Fitting a helical minibinder to a GNAT acetyltransferase

A surface that mixes exposed hydrophobic groups with charged side chains poses a double problem: a binder has to cover the greasy parts without stranding a charge away from water or a partner. The site considered here, on a GNAT family acetyltransferase from Marinobacterium, was of this kind. All the structures and binding effects below were computed rather than measured, and they may be mistaken.

Target sequence: MAQGKGDIRVRPAHFADADRIADIFFDSVHGIDPDIYSRAEQLAWAPAPVDYDYWRRAIPLHETFVACIDRRVVGFIGLEPEGYIDWLYTQNYHQGQGVASALYGHLENLARERGLALLSVSASDVARPFFERRGFRVLSANQVERQGVSLRNWQMQKPLTA

Starting design, a 79-residue minibinder: MTKREIRDKLILQNSDILLRAYREEEEPTEEEFRKVLEIREGVGLKIALAWIEIFVRYLKASGVEDVTIFYNLLERLKQ

Predicted complex (target, then binder):
């Protein structure tokens, strides 16, 4: 019998996770309230169709961890060696159930074990409050143009010493 | 493009080197190793080693037990 509902297990990503990770990314972006990110902005961020080849090649570039509930991958997070958080996405049905917190907590523990002084991230408007609640501060706004659509993100940092 | 994005693009453009070595169970060719040296020059030794080390951890997480090819590559790259 699987562990009880709400039990979240974090583990390193492996080859079999790539297509599921790609789907979570796509579905998460396209599930955002269009009043926050328009359909054009969502497509610019996560183009259709899902780019499975990109994700199969990209997962090994960064150290990637997945969160599982009942052995199903429901979220992922990536960390660069110098402390940059590349991505943090959770399945829409599991948002608000602590999946993002479990992923981030695992990653912060790892960063501290490795002696990193700092974590940094480029957060969307949707992700910014999550990182603020965890002690990140905004350094600057940034604009990225994709397919004629301007997308804002927030450069954020969190010191790990003290 | 930021320095970080340029770095990632360089590594991504050459990611097939590690994937081919894994898939074929073969050491990188001399041409492939020259490209790894170009990556080292472009991103620095620390980041080039991290790229290979992250790949090794990814292979181990995926159930690959023999990663000797990649430890040999790490040693070559340090010289």
């Amino acid at each position: 019998m699987a562990q009880g509902k709400g039990d979240i297990r974090v583990r390193p990503a492996h080859f079999a996770d790539a297509d599921r990770i790609a789907d979570i990314f796509f579905d998460s972006v396209h599930g955002i309230d269009p009043d926050i990110y328009s359909r054009a902005e969502q497509l610019a961020w996560a183009p259709a169709p899902v780019d499975y080849d990109y994700w199969r090649r990209a997962i090994p570039l960064h150290e990637t961890f997945v969160a599982c509930i009942d052995r199903r991958v429901v979220g992922f997070i990536g960390l660069e060696p110098e402390g940059y958080i590349d991505w943090l996405y959770t399945q829409n049905y599991h948002q608000g159930q602590g999946v993002a917190s479990a992923l981030y907590g695992h990653l912060e523990n790892l960063a501290r074990e490795r002696g990193l002084a700092l974590l940094s991230v480029s957060a969307s408007d949707v992700a910014r409050p999550f990182f603020e609640r965890r002690g990140f501060r905004v350094l600057s706004a940034n604009q990225v143009e994709r397919q004629g659509v301007s997308l804002r993100n927030w450069q954020m940092q969190k010191p790990l010493t003290a | 493009m930021t320095k970080r994005e340029i770095r990632d693009k360089l590594i991504l453009q050459n990611s097939d080197i590690l994937l081919r070595a894994y898939r074929e169970e073969e050491e990188p060719t001399e041409e492939e190793f020259r490209k790894v040296l170009e990556i080292r020059e472009g991103v620095g030794l620390k980041i080039a080693l991290a790229w290979i080390e992250i790949f090794v951890r990814y292979l181990k997480a995926s159930g690959v037990e023999d990663v000797t090819i990649f430890y040999n590559l790490l040693e070559r790259l340090k010289q």

The binder approached with its first and third helices. Between them they met a hydrophobic stretch (target F15, I59, P60 and L61), several acids (target E63, E80, E82 and D86), and target Y54 and R57. Target residues are always labelled as such here, and all others belong to the binder. Each variant was made from, and compared with, the current lead, at first the starting design.

For the L12→F/L59→R variant, predicted binding was weaker than the current lead's. F12 kept the leucine's contacts with target Y54, R57 and L61 and added target A58. L59, however, had rested against target F15, and R59 found no stable partner. Giving up that hydrophobic contact may have been the cost, though neither substitution was tested alone.

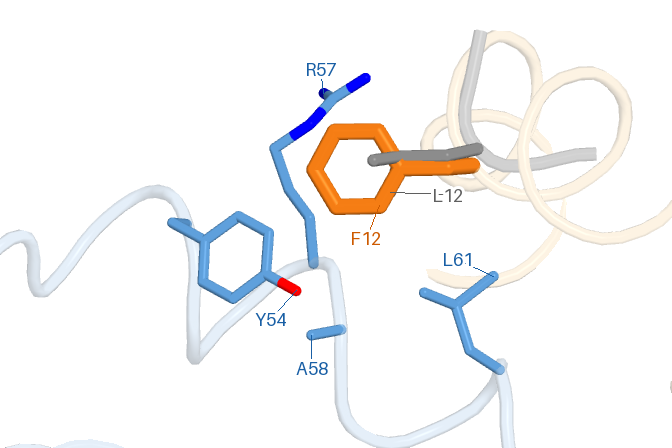
L12→F beside target Y54, R57, A58 and L61, with the old side chain in gray, the new one in orange and target residues in blue. Each close-up shows one of several predicted models, with close polar atoms joined by dashes; the discussion ignores those that don't recur across predictions.

With I47→Y, computed affinity held about level. The isoleucine in the third helix lay against target E82, and the tyrosine reached target P81 as well. The extra contact brought no evident benefit, and I47 stayed.

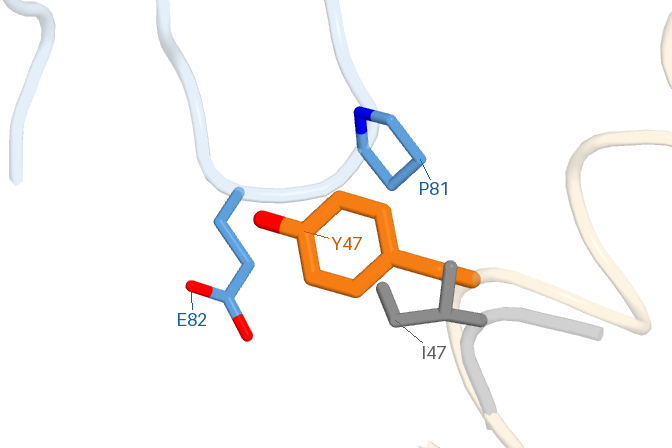
I47→Y with target P81 and E82.

When R57→W/S62→D was introduced, modelled binding declined. W57 lay against target P12, E63 and F65 but gave up the arginine's salt bridge to target E63. D62 touched target H14, losing the serine's hydrogen bond to the backbone of target F15. Either lost polar interaction could have been responsible.

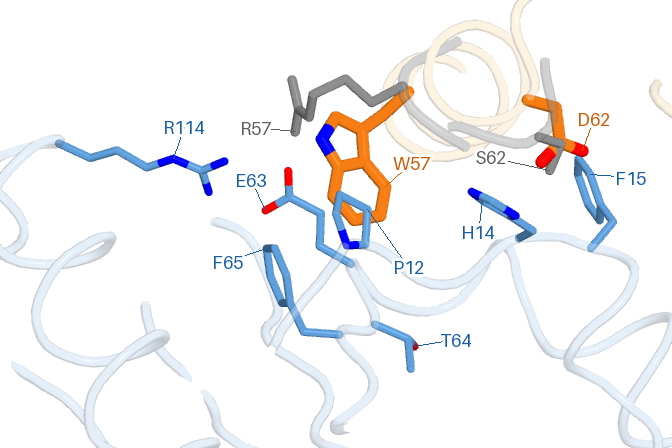
R57→W/S62→D among target P12, H14, F15, E63, F65 and R114.

L19→I/R57→K was predicted to be roughly neutral for binding, and was not kept. L19 had only grazed target F15, whereas I19 met target R57. On the third helix, lysine preserved the salt bridge to target E63 and, like arginine, sat near the positive target R114. This suggested that either cation could serve there.

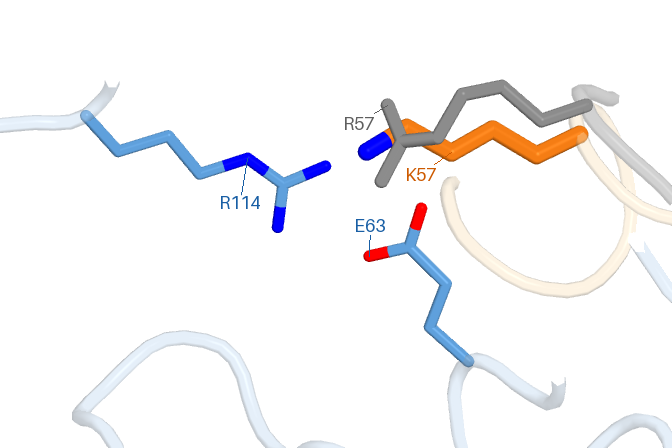
R57→K with target E63 and R114.

S15→E gave a worse binder in the prediction. The serine had hydrogen-bonded to target R57, while the glutamate formed a salt bridge with it and touched target L61. Elsewhere, hydrogen bonds from R4 to target Y84 and from D8 to target H62 disappeared. Since D16 already paired with that arginine in the lead, a second acid may have added too little to pay for shedding its water.

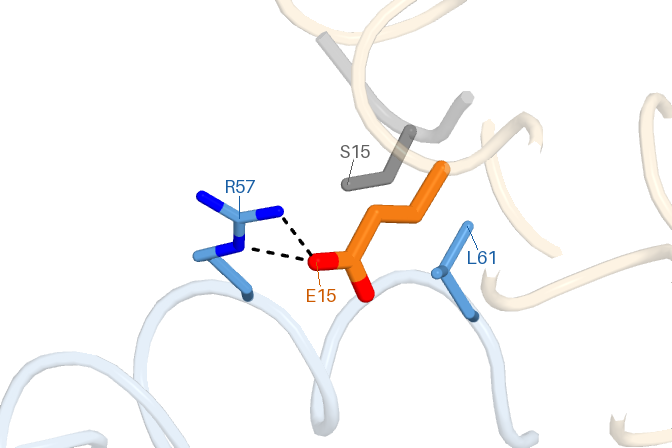
S15→E with target R57 and L61.

The I54→L variant was expected to bind more weakly than the current lead. Both isomers, in the middle of the third helix, contacted target H62, E63 and P81, although the same R4 and D8 hydrogen bonds were lost. The local contacts did not explain the drop; perhaps isoleucine's β-branched shape fitted better.

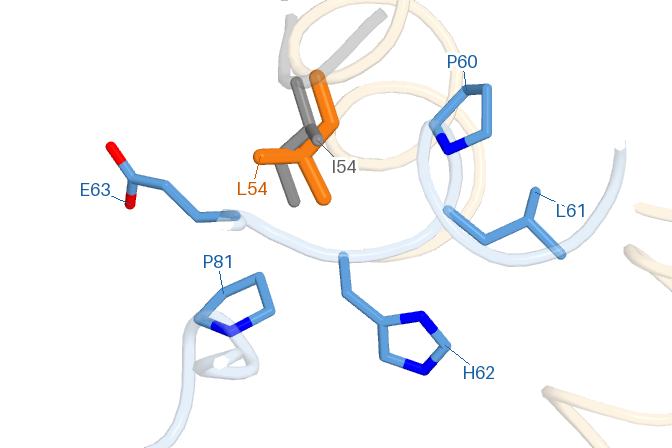
I54→L with target H62, E63 and P81.

As a result of S62→E, predicted affinity decreased. The glutamate retained contact with target F15, including a backbone hydrogen bond, and added target H14, while the R4 and D8 hydrogen bonds again went missing. A small, neutral side chain may sit more comfortably beside this loop than either of the acids.

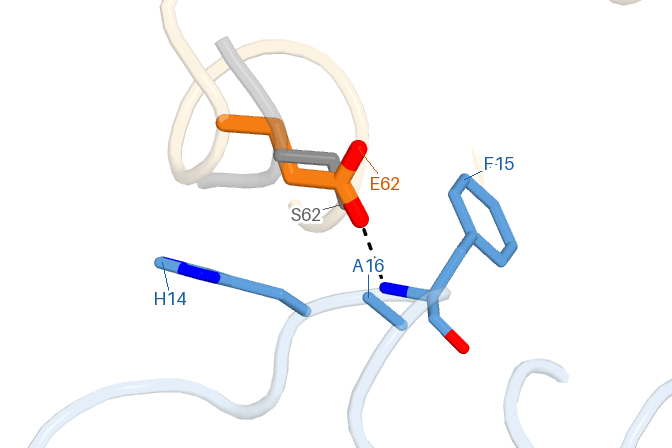
S62→E with target H14, F15 and A16.

When I54→Y/S62→V was introduced, modelled binding fell sharply. No reliable bound arrangement emerged, so the new contacts could not be read. Tyrosine may have crowded the space that I54 filled, and valine lacked the hydroxyl of S62, but their effects could not be separated.

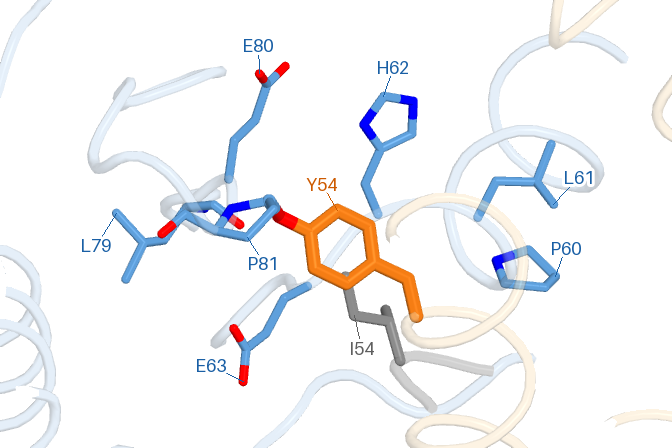
I54→Y at the site formed by target P60, L61, H62, E63 and P81.

D8→E/A50→T was likely beneficial for binding, and became the current lead. E8, in the first helix, lost the aspartate's hydrogen bond to target H62 and leaned against target E80, still close to the negative charges of target E80 and D86. T50 touched target P81, as alanine had. Elsewhere, S15 and W51 gained contact with target L61, and L12 with target A58, while R4 lost its hydrogen bond to target Y84 and R7 its salt bridge to target E80. Better hydrophobic seating may have outweighed those losses, though neither substitution could be credited alone.

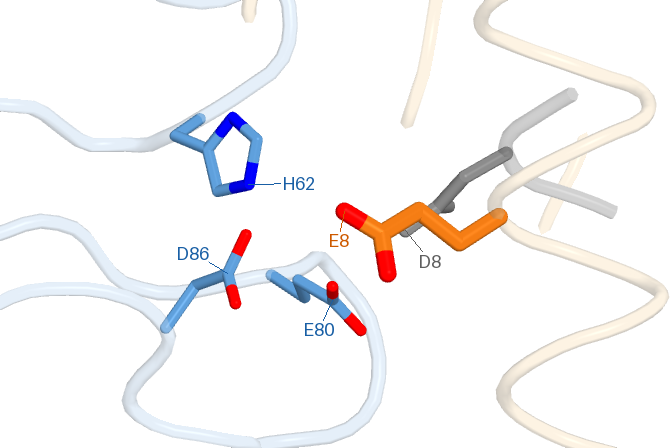
D8→E with target H62, E80 and D86.

R57→Q made a worse predicted binder. The binder's arginine had paired with target E63 despite lying against target R114, whereas glutamine held no lasting contact. Together with the lysine and tryptophan variants, this implied that the salt bridge was worth more than relief from the nearby like charge.

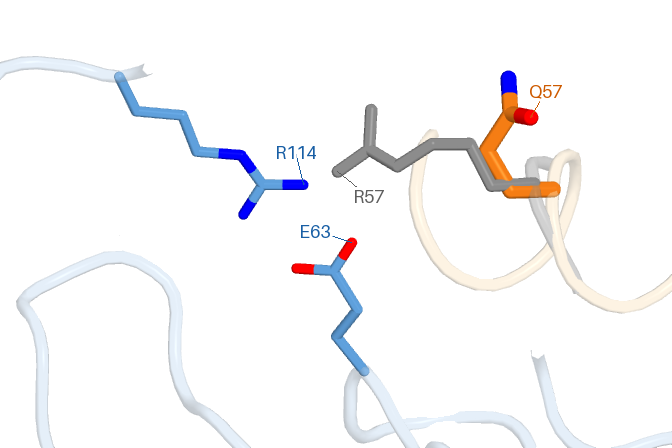
R57→Q with target E63 and R114.

For Y58→M, expected binding was much stronger than the current lead's, and this variant took its place. The tyrosine in the third helix had covered target A13, H14, F15, I59 and P60, with hydrogen bonds to the backbone of target H14 and F15. Methionine gave up those bonds and target A13 but kept the other contacts. Meanwhile, R4 gained a salt bridge to target D86, R7 regained one to target E80, and E8 left the acids to hydrogen-bond with target Y54. A flexible, nonpolar side chain may have fitted this largely hydrophobic spot better than a rigid ring, letting the whole binder settle.

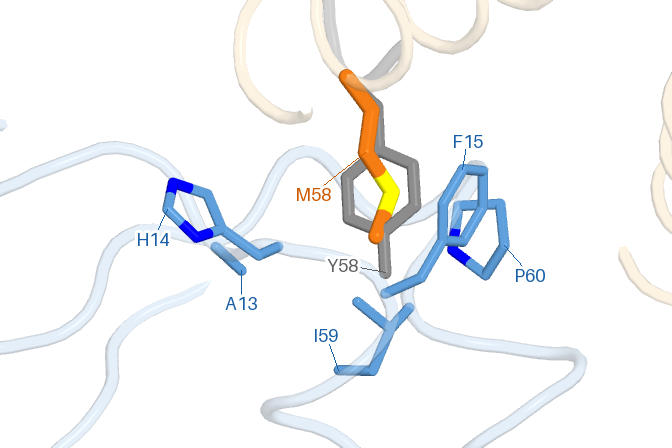
Y58→M with target A13, H14, F15, I59 and P60.

With I54→N, computed affinity decreased greatly. In the current lead, I54 rested on target L61 and E63. Asparagine made hydrogen bonds to the backbone of target P60 and H62 but left target L61, while R7 lost its salt bridge to target E82 and E8 returned toward the acids. The new bonds apparently could not replace a well-fitted hydrophobic side chain.

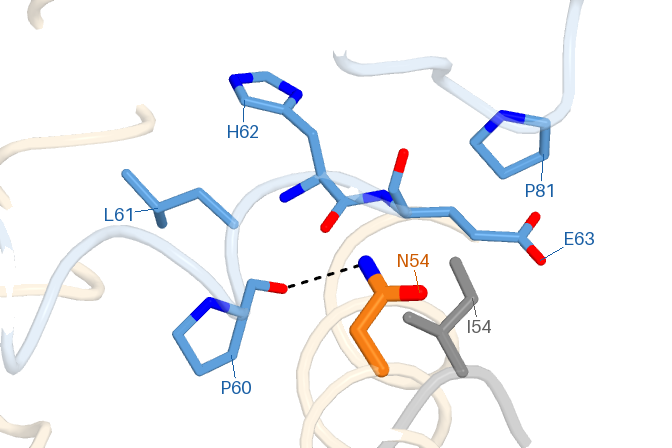
I54→N with target P60, L61, H62 and E63.

When L12→A/L18→V was introduced, predicted binding declined steeply, and the complex could not be modelled with confidence. L12 had covered target Y54, R57 and A58, and L18 had touched target L61. Shortening both probably removed too much of the first helix's hydrophobic surface, although the share of each was unknown.

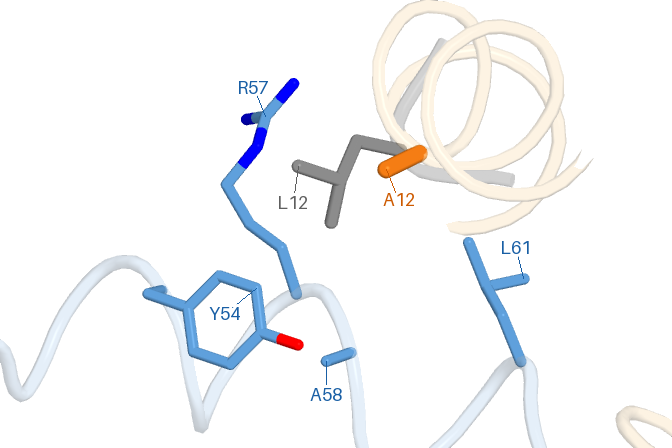
L12→A at the site formed by target Y54, R57, A58 and L61.

R7→Q was likely very detrimental to binding. The arginine, early in the first helix, had bridged target E80 and E82, and glutamine engaged neither consistently. E8 also lost target Y54 and moved near target E80 and D86. The positive charge seemed to anchor this end of the helix on the acidic patch.

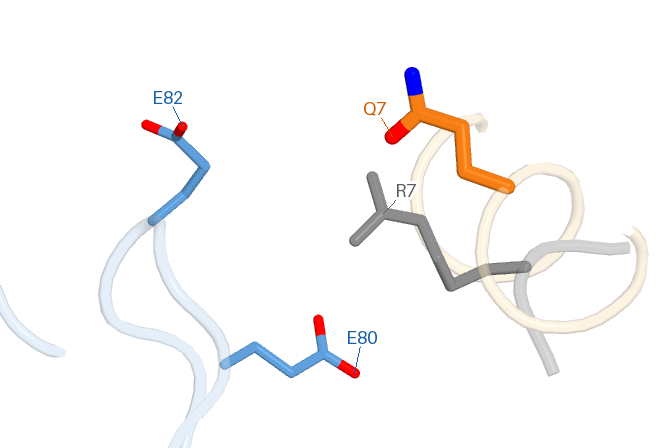
R7→Q with target E80 and E82.

I54→K gave a far worse binder by prediction, with no dependable placement on the target. Nearby target E63 might have offered lysine a partner, but isoleucine had also covered target L61. As with the other replacements here, losing a compact, β-branched hydrophobic group was a plausible cause.

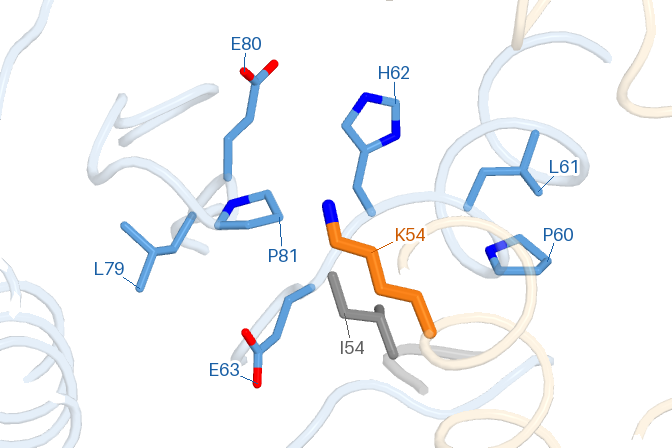
I54→K at the site formed by target P60, L61, H62, E63 and P81.

The N14→L variant was predicted to bind more strongly than the current lead, and was kept. Both side chains, in the first helix, touched target L61, but leucine offered hydrocarbon in place of a polar amide, probably a better match. I47 also gained target P81, while L18 lost target L61 and W51 lost target P81.

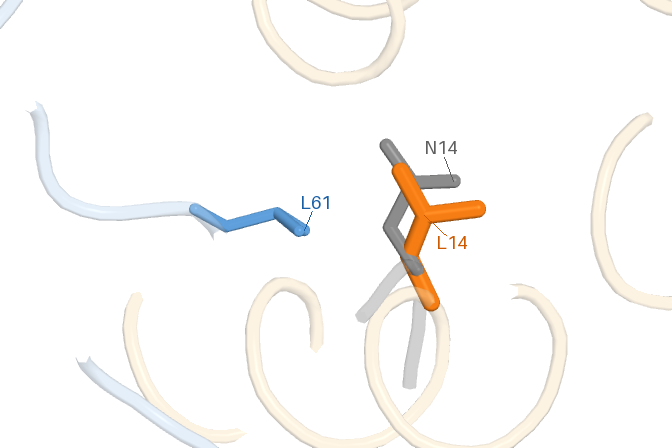
N14→L with target L61.

That variant was the best overall. It carried D8→E/N14→L/A50→T/Y58→M, had a confidently modelled interface, and was predicted to bind far better than the starting design.

Final design: MTKREIREKLILQLSDILLRAYREEEEPTEEEFRKVLEIREGVGLKIALTWIEIFVRMLKASGVEDVTIFYNLLERLKQ

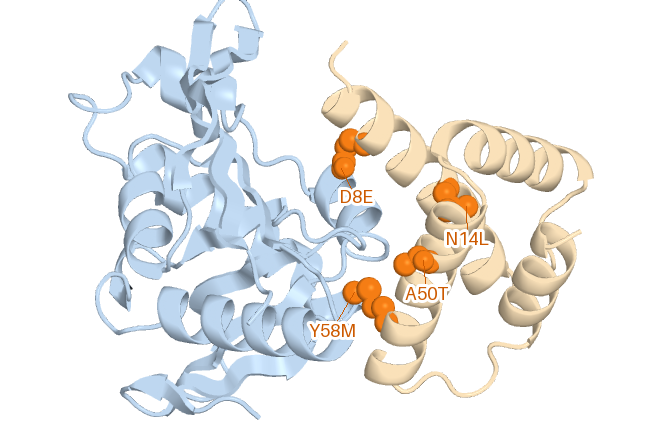
The final complex, with the target in pale blue, the binder in pale orange and the side chains that differ from the start as orange spheres.

The predictions favored a hydrophobic centre with charge pairs around it. Target L61 was best served by nonpolar neighbours, including I11, L14, W51, F55 and especially I54, where even leucine fell short. Beside target F15, I59 and P60, flexible methionine at position 58 was strongly preferred to tyrosine. L12 and L59 supplied further hydrophobic cover, and E8 with T50 was favored as a pair.

Around that centre, the models favored arginine at position 7 for target E80 and E82, supported by R4 at target E80 and D86, and a cation at position 57 for target E63. Small, neutral serines suited positions 15 and 62. They disfavored acids in place of those serines, neutralizing position 7 or 57, shortening L12 and L18 together, and putting polar or charged groups at position 54, even when these brought new hydrogen bonds.